# Editing a nanobody against the PRC barrel domain of RimM

The target is the PRC barrel domain of ribosome maturation factor RimM from Ehrlichia ruminantium.

Target sequence: ENEFYHSDLVGLQVILEDNNIFGTIKKIYNFGSCDIIEILLYNSKKSTMLPFSKDIFTHINTKERYVILKLPEIIG

Starting nanobody, numbered sequentially rather than by an antibody scheme: EVQLVESGGGLVQAGGSLRLSCAASGFDDDDLVDYWYRQAPGKQRVVVASIVNADRINYSNSVKGRFTISRDNAKNTVYLQMNSLKPEDTAVYYCARVDVGLFGVIKHWGQGTQVTVSS

In silico complex, binder last:
């Protein structure tokens, strides 16, 4: 269970498990029963919104200002 | 709906070259990361090269200086130029793409193309 203040997460760099940069946490939305993380995509004006869960954000380091994102995969 | 189709594989002598292509269809313009992976017989599928948003490029140490990833946005196609090929490069090569939507992010895979390098 993650017990971080939302203000501690905004601005953190989002990195994929393969160490590629994905984006930056832009905003956090609270919809009562769950939080949604808005990520500004690297080198882009577009954002994506992902639920704040341990299955997706697998590591959070507020001291070094990054999180690790695990993506679901569809195998061809 | 969404498809990644690899082409350009084949049989080549050591020291030769091949150019792989990965044609994408059914995707929006918002892809973030394109990959080439390879899987040698009996081994795990591993990253060979990646390109983030047509800008930041990374290579595995085993292919640096020999392989070049590039992207043609107009054709929605990713390439892998493979030079100075070695028998150790023999593998099925797969392209992959991170598909970014407003409410979801999914990594898609192609079906693969065989590259065989003979000594």
């Amino acid at each position: 269970e993650n017990e971080f203040y939302h203000s501690d997460l905004v601005g953190l760099q989002v990195i994929l498990e393969d160490n590629n940069i994905f984006g930056t946490i832009k905003k956090i939305y609270n919809f009562g029963s769950c939080d949604i993380i808005e990520i500004l995509l690297y080198n882009s004006k577009k954002s994506t919104m992902l639920p704040f869960s341990k299955d997706i954000f697998t590591h959070i380091n507020t001291k070094e200002r990054y999180v690790i994102l695990k993506l679901p995969e569809i195998i061809g | 709906e969404v498809q990644l189709v690899e082409s350009g594989g084949g049989l080549v002598q050591a020291g030769g070259s091949l150019r792989l292509s990965c044609a994408a269809s059914g995707f929006d313009d918002d892809d973030l990361v394109d990959y080439w992976y390879r899987q040698a017989p009996g081994k795990q599928r591993v990253v060979v090269a990646s390109i983030v948003n047509a800008d930041r490029i990374n290579y595995s140490n085993s292919v640096k200086g020999r392989f070049t990833i590039s992207r043609d946005n107009a054709k929605n196609t990713v390439y892998l130029q493979m030079n100075s090929l070695k028998p150790e490069d023999t593998a099925v090569y797969y392209c992959a793409r991170v598909d970014v939507g407003l409410f979801g992010v999914i990594k898609h895979w192609g079906q693969g193309t065989q590259v065989t390098v003979s000594s």

All structures and outcomes here are computed predictions, and none has been tested in the laboratory.

## 1. V105→L

The edit V105→L, in the binder's CDR3, gives a predicted gain over the starting design. Valine rests against target F22, T48, L50 and L71, and leucine keeps all but L71. Binder Y35 shifts from target D18 to L71, binder V33 and V47 pick up target F22 and D18, respectively, and binder N58 loses its hydrogen bond to target N20. The larger aliphatic side chain may settle the binder differently on this mostly hydrophobic patch. This design becomes the baseline.

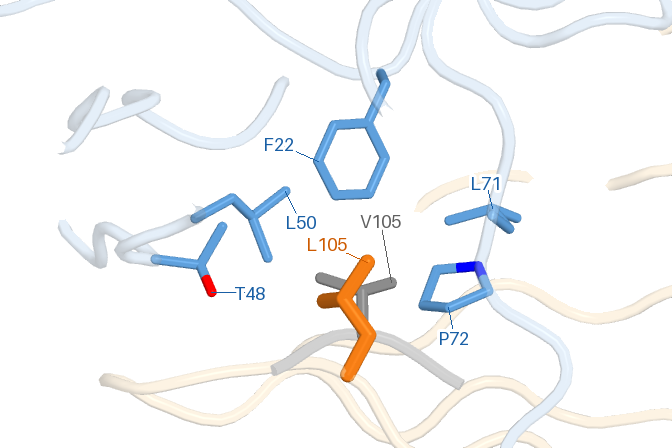
V105→L beside target F22, T48, L50, L71 and P72, with the old side chain gray, the new one orange and target residues blue. Dashes in these pictures mark polar contacts in a single prediction; the discussion ignores those that don't recur across predictions.

## 2. L102→I

With L102→I in CDR3, predicted affinity is essentially unchanged, and the baseline keeps leucine. Either residue pairs its backbone with that of target M49. This hydrogen bond uses no side-chain atoms, which probably explains why swapping isomers matters so little.

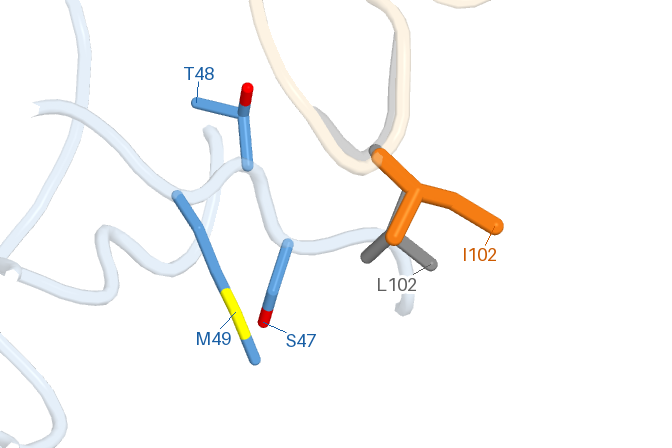
L102→I with target S47, T48 and M49.

## 3. N58→T

In CDR2, N58→T brings a large predicted loss. The baseline's asparagine hydrogen-bonds to the backbone of target D18 and lies against N20, whereas the threonine design cannot be placed reliably on the target. Threonine is also polar, but its shorter, branched side chain may not reach as far as the amide does.

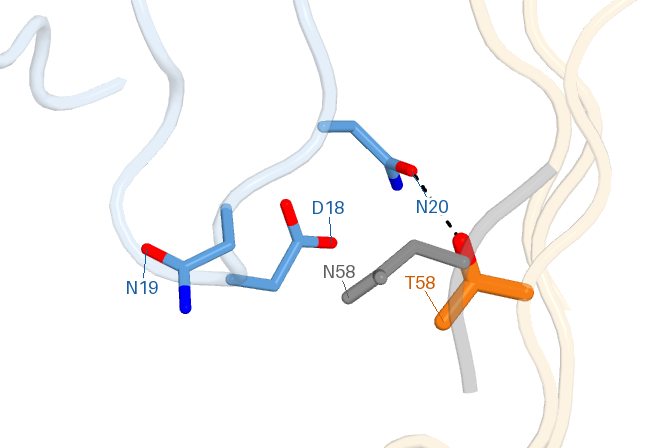
N58→T near target D18, N19 and N20.

## 4. K107→A

The CDR3 edit K107→A is predicted to destabilize the complex severely. Lysine forms a salt bridge with target E73 in the baseline, and with alanine no dependable binding arrangement emerges. Removing both the positive charge and the long chain that carries it plausibly takes away an anchor at this acidic residue.

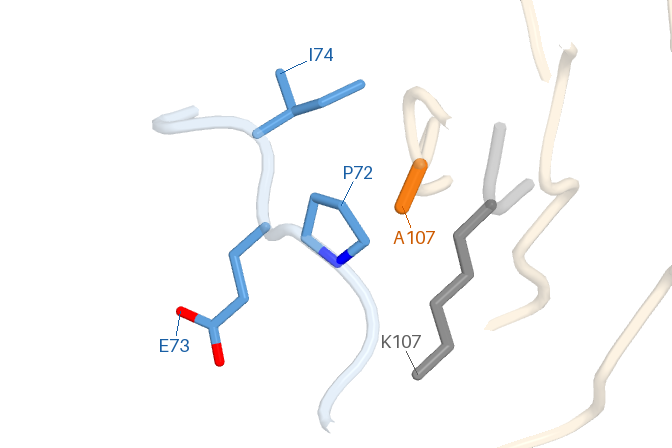
K107→A alongside target P72, E73 and I74.

## 5. I57→G

A binder carrying I57→G in CDR2 is predicted to bind far more weakly. Isoleucine only grazes target N20, so direct contacts do not explain why the glycine design has no well-defined position on the target. One possibility is that glycine's flexibility loosens the segment holding binder R56 and N58 in place.

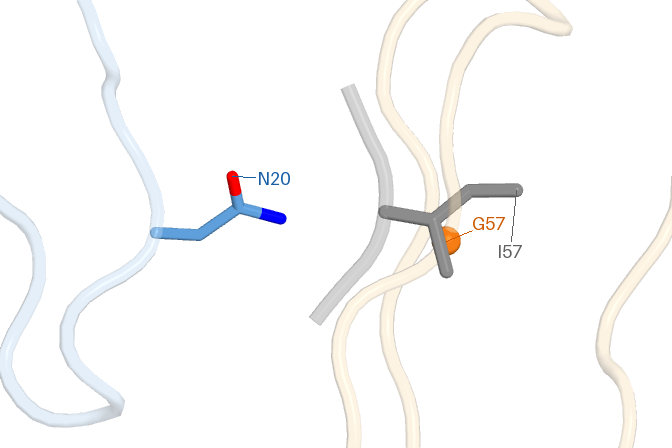
I57→G near target N20, with the variant laid onto the earlier design's pose.

## 6. D55→E

Lengthening a CDR2 side chain with D55→E is expected to reduce affinity sharply. Aspartate both hydrogen-bonds to target Y42 and presses against it, while the glutamate design yields no trustworthy model of the complex. Since the charge is the same, the result suggests that reach and geometry matter here, down to a single methylene group.

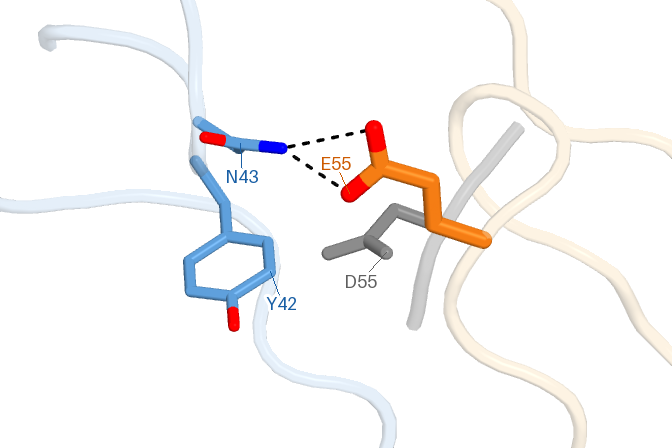
D55→E next to target Y42 and N43.

## 7. V100→Y

The design with V100→Y in CDR3 is inferior to the baseline by the score. Valine nestles among target F22, L41 and T48, and its backbone hydrogen-bonds to K46. Tyrosine merely brushes target S47 and T48, as though the ring were too large for the space.

Binder D31 also lets go of target L41, S44 and K46. Binder I106 gains packing with target I74, and binder K107 gains backbone hydrogen bonds with target P72 and I74, but these apparently do not compensate.

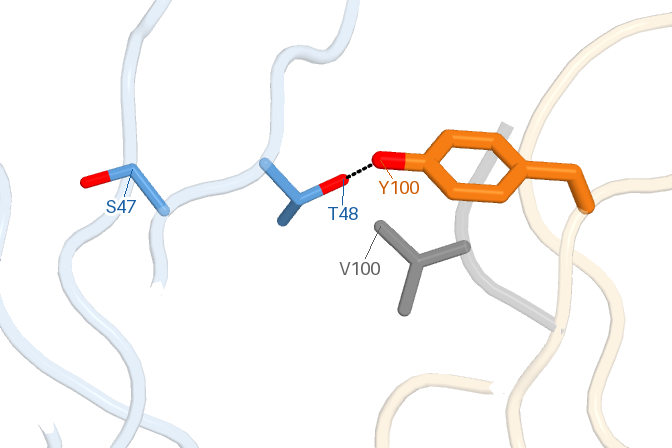
V100→Y with target S47 and T48, the old binder laid onto the new pose.

## 8. R56→H

A large predicted loss follows R56→H in CDR2. Arginine lies along target I21 and Y42 while its backbone hydrogen-bonds to N20. With histidine, the binder's placement becomes uncertain. Arginine's long, flexible chain can serve as a packing surface, and a compact ring may be unable to cover the same ground.

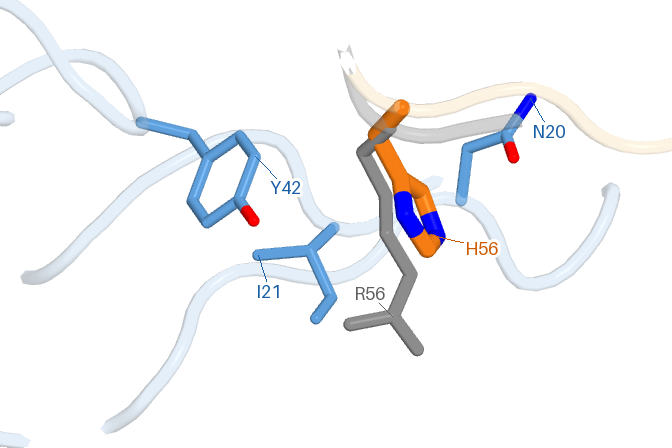
R56→H beside target N20, I21 and Y42.

## 9. Y35→W

The CDR1 edit Y35→W is about level with the baseline by the score and is not kept. Both aromatic side chains lean on target L71. Binder I106 gains contact with target I74, but binder G101, L102 and F103 lose their hold on target T48 and M49. The larger ring seems to be accommodated, with no net benefit.

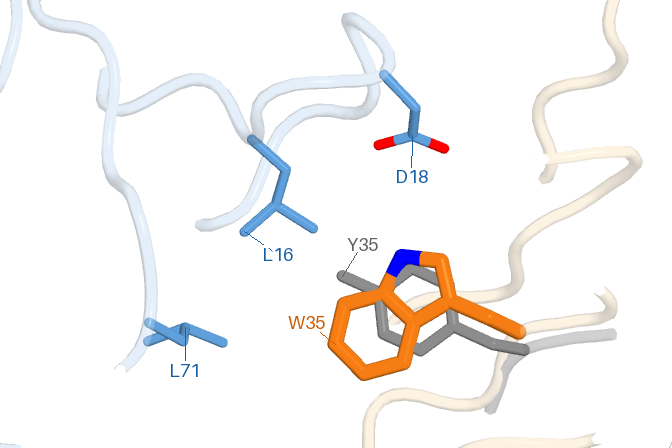
Y35→W with target L16, D18 and L71.

## 10. D55→W

Placing tryptophan in CDR2 with D55→W is predicted to destabilize the complex greatly. Where aspartate gives a hydrogen bond and close packing with target Y42, tryptophan leaves no reliable bound structure to inspect. Together with the glutamate result, this suggests a position suited to a short polar side chain, which neither matching charge nor aromatic bulk replaces.

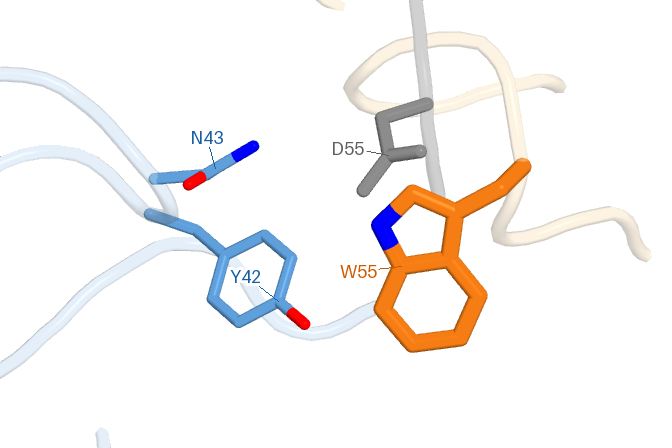
D55→W next to target Y42 and N43.

## 11. D31→Y

In CDR1, D31→Y is expected to enhance affinity. Aspartate touches target L41 and K46 and hydrogen-bonds to S44. Tyrosine instead spreads over target L41, Y42 and S44 and hydrogen-bonds to the Y42 backbone. A broad ring with a polar tip probably suits this mix of nonpolar surface and exposed backbone.

Elsewhere, binder I106 gains target I74, binder N53 loses its bond to the target Y42 backbone, and binder L105 leaves target T48. The baseline is now V105→L + D31→Y.

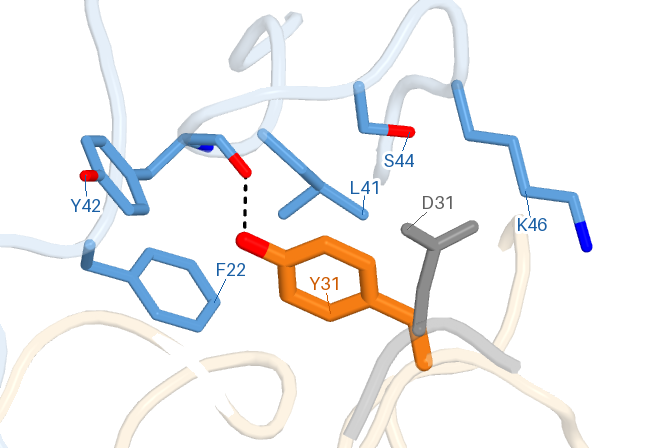
D31→Y among target F22, L41, Y42, S44 and K46.

## 12. I106→T

The CDR3 edit I106→T makes the design far inferior by the score. Threonine still contacts target I74, as isoleucine does, and the losses appear elsewhere. Binder V47 leaves target D18, while target N20 loses its hydrogen bond with the binder R56 backbone and its packing with binder N58. A smaller, more polar partner for I74 may shift the whole binder, though the local contacts alone do not explain so large a drop.

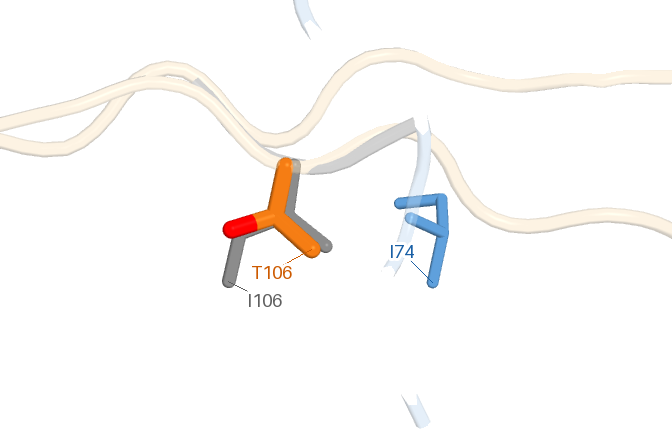
I106→T against target I74.

## 13. Y31→N

With Y31→N in CDR1, the binder is predicted to bind more weakly. Asparagine behaves like the original aspartate, touching target L41 and K46 and hydrogen-bonding to S44, without tyrosine's contacts to Y42. Binder N53 regains the target Y42 backbone and binder V52 reaches target I21, but binder I106 loses target I74. Tyrosine's advantage therefore seems to come from its ring and reach, beyond simply removing a negative charge.

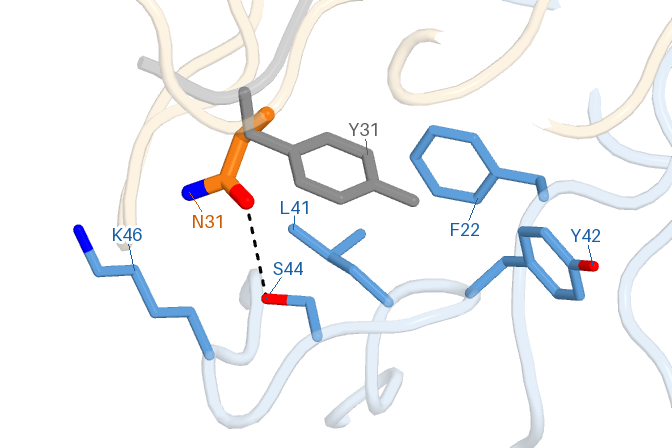
Y31→N among target F22, L41, Y42, S44 and K46.

## 14. N58→T

Made on the baseline that now carries Y31, N58→T gives a predicted loss. This time the complex can be examined: threonine stays against target N20 but lacks asparagine's hydrogen bond to the D18 backbone. Binder D55 also parts from target Y42, and binder V33 from target F22. This supports the idea that the amide's bond helps position CDR2.

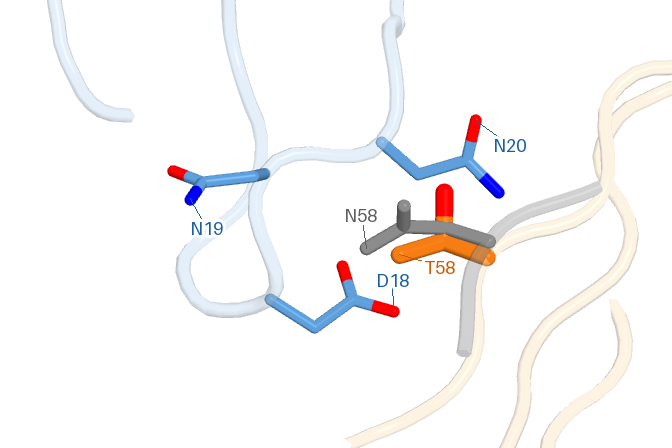
N58→T beside target D18, N19 and N20.

## 15. L105→W

Enlarging a CDR3 side chain with L105→W is expected to reduce affinity drastically. Leucine sits against target L50 and L71 in the current baseline, and the tryptophan design finds no convincing fit. Valine, leucine and tryptophan are all hydrophobic, so size and shape probably decide the matter, with room for leucine but not for a rigid indole.

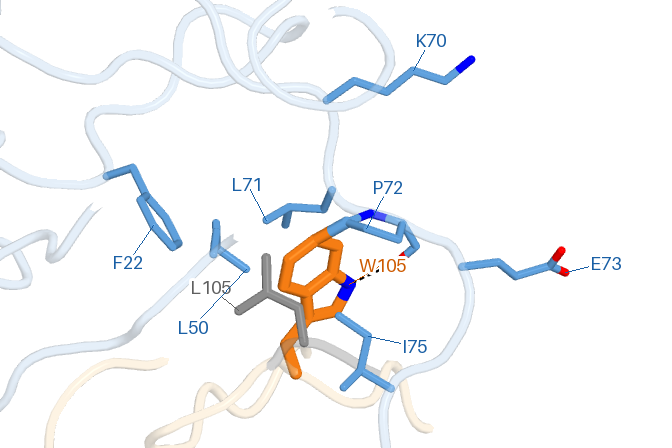
L105→W with target F22, L50, K70, L71, P72, E73 and I75.

## 16. I57→T

The CDR2 edit I57→T is predicted to stabilize the complex. Threonine, like isoleucine, only skims target N20, so the contacts do not account for the gain. It may preserve the backbone preference of a β-branched residue, which glycine lacks, while presenting a more polar face to water. The edit joins V105→L + D31→Y in the baseline.

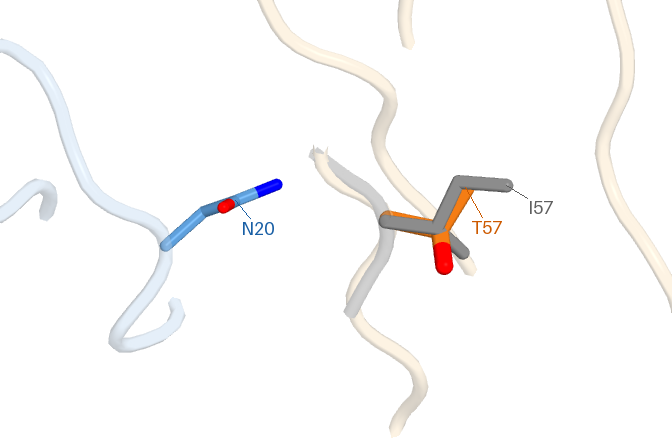
I57→T near target N20.

## 17. L32→Y

Predicted binding holds steady with L32→Y in CDR1, and the baseline stays as it is. Neither residue makes a lasting contact with the target. Nearby, target K46 exchanges a hydrogen bond with the binder D29 backbone for a salt bridge with binder D30, apparently an even trade.

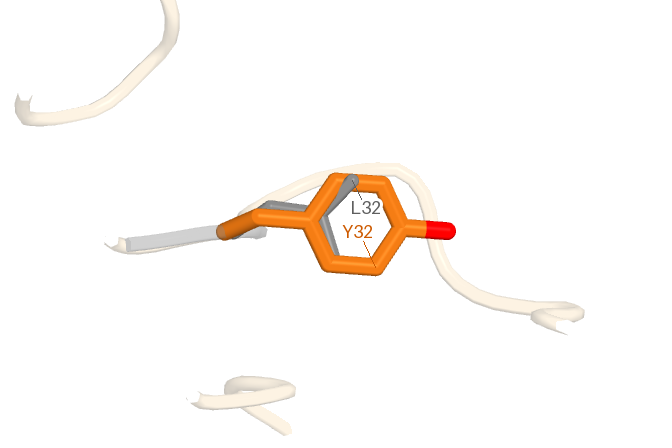
L32→Y, with no target residue close enough to be drawn.

## 18. N58→Y

The design with N58→Y in CDR2 is predicted to bind much more weakly. Tyrosine lies against target D18 and N20 but does not make asparagine's hydrogen bond to the D18 backbone, and binder V47 loses contact with D18 as well. As with threonine, packing seems a poor substitute for a well-placed amide.

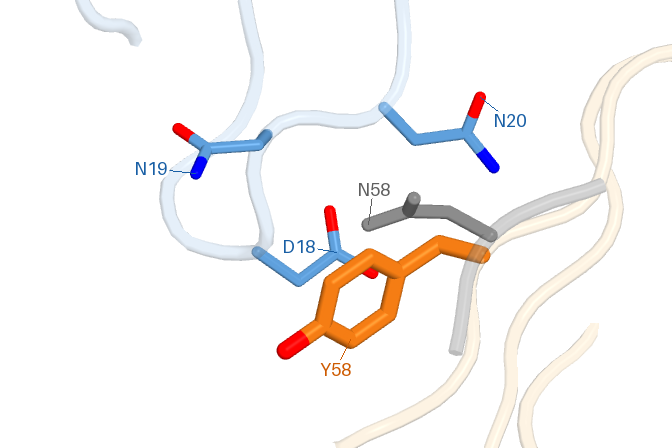
N58→Y with target D18, N19 and N20.

## 19. N53→L

In CDR2, N53→L produces a large predicted loss. Asparagine hydrogen-bonds to the backbone of target N43, while the leucine design has no clearly defined binding mode. Leucine is similar in shape but its side chain cannot form hydrogen bonds, so it may leave a polar backbone group without a partner.

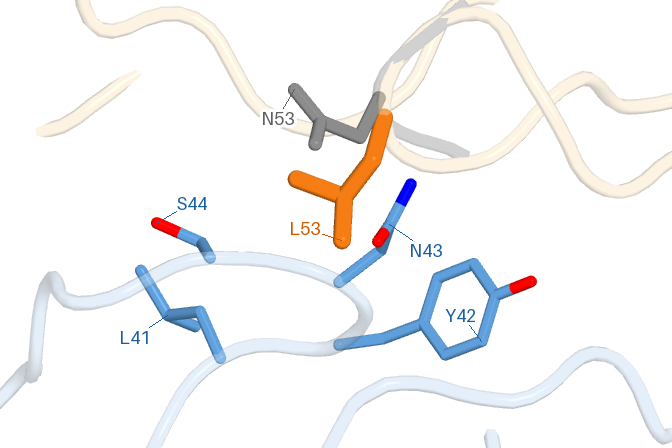
N53→L near target L41, Y42, N43 and S44, with the variant laid onto the earlier design's pose.

## The resulting design and what the target favors

The best design carries V105→L + D31→Y + I57→T. It is far superior to the starting nanobody by the score, and its interface is predicted with confidence.

Final sequence: EVQLVESGGGLVQAGGSLRLSCAASGFDDDYLVDYWYRQAPGKQRVVVASIVNADRTNYSNSVKGRFTISRDNAKNTVYLQMNSLKPEDTAVYYCARVDVGLFGLIKHWGQGTQVTVSS

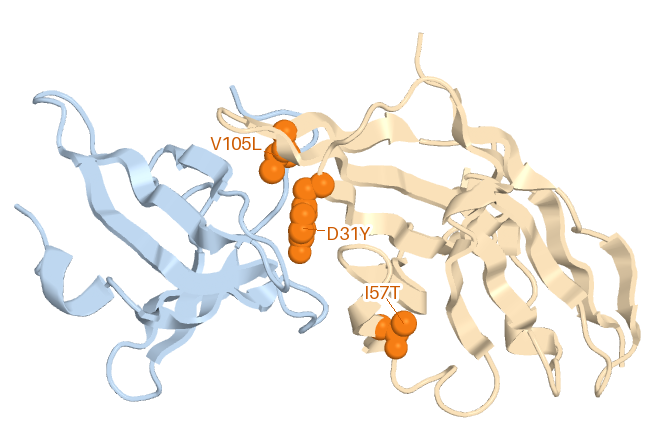
The whole final complex, with the target pale blue, the binder pale orange and the side chains that differ from the start as orange spheres.

In CDR3, the predictions favor aliphatic side chains of moderate size. Binder V100 fits among target F22, L41 and T48, binder I106 covers target I74, and binder L105 meets target L71 and I75 in the final model. Lysine is favored at binder position 107, beside target E73, although the final model shows packing and backbone hydrogen bonds in place of the earlier salt bridge. Binder G101 and L102 hold target T48 and M49 through their backbones.

In CDR2, they favor short, precisely placed polar groups: binder N53 for the target N43 backbone, binder D55 for target Y42, and binder N58 for the target D18 backbone. Binder R56 adds a long side chain across target I21 and Y42, and threonine does best of the residues tried at binder position 57. In CDR1, tyrosine at position 31 supplies both packing and a hydrogen bond around target L41, Y42 and S44.

The predictions argue against large aromatics at binder positions 55, 58, 100 and 105, glycine at 57, threonine at 106, alanine at 107, and even conservative replacements of the hydrogen-bonding side chains in CDR2. Binder positions 32, 35 and 102 tolerate the edits tried, but show no predicted gain from them.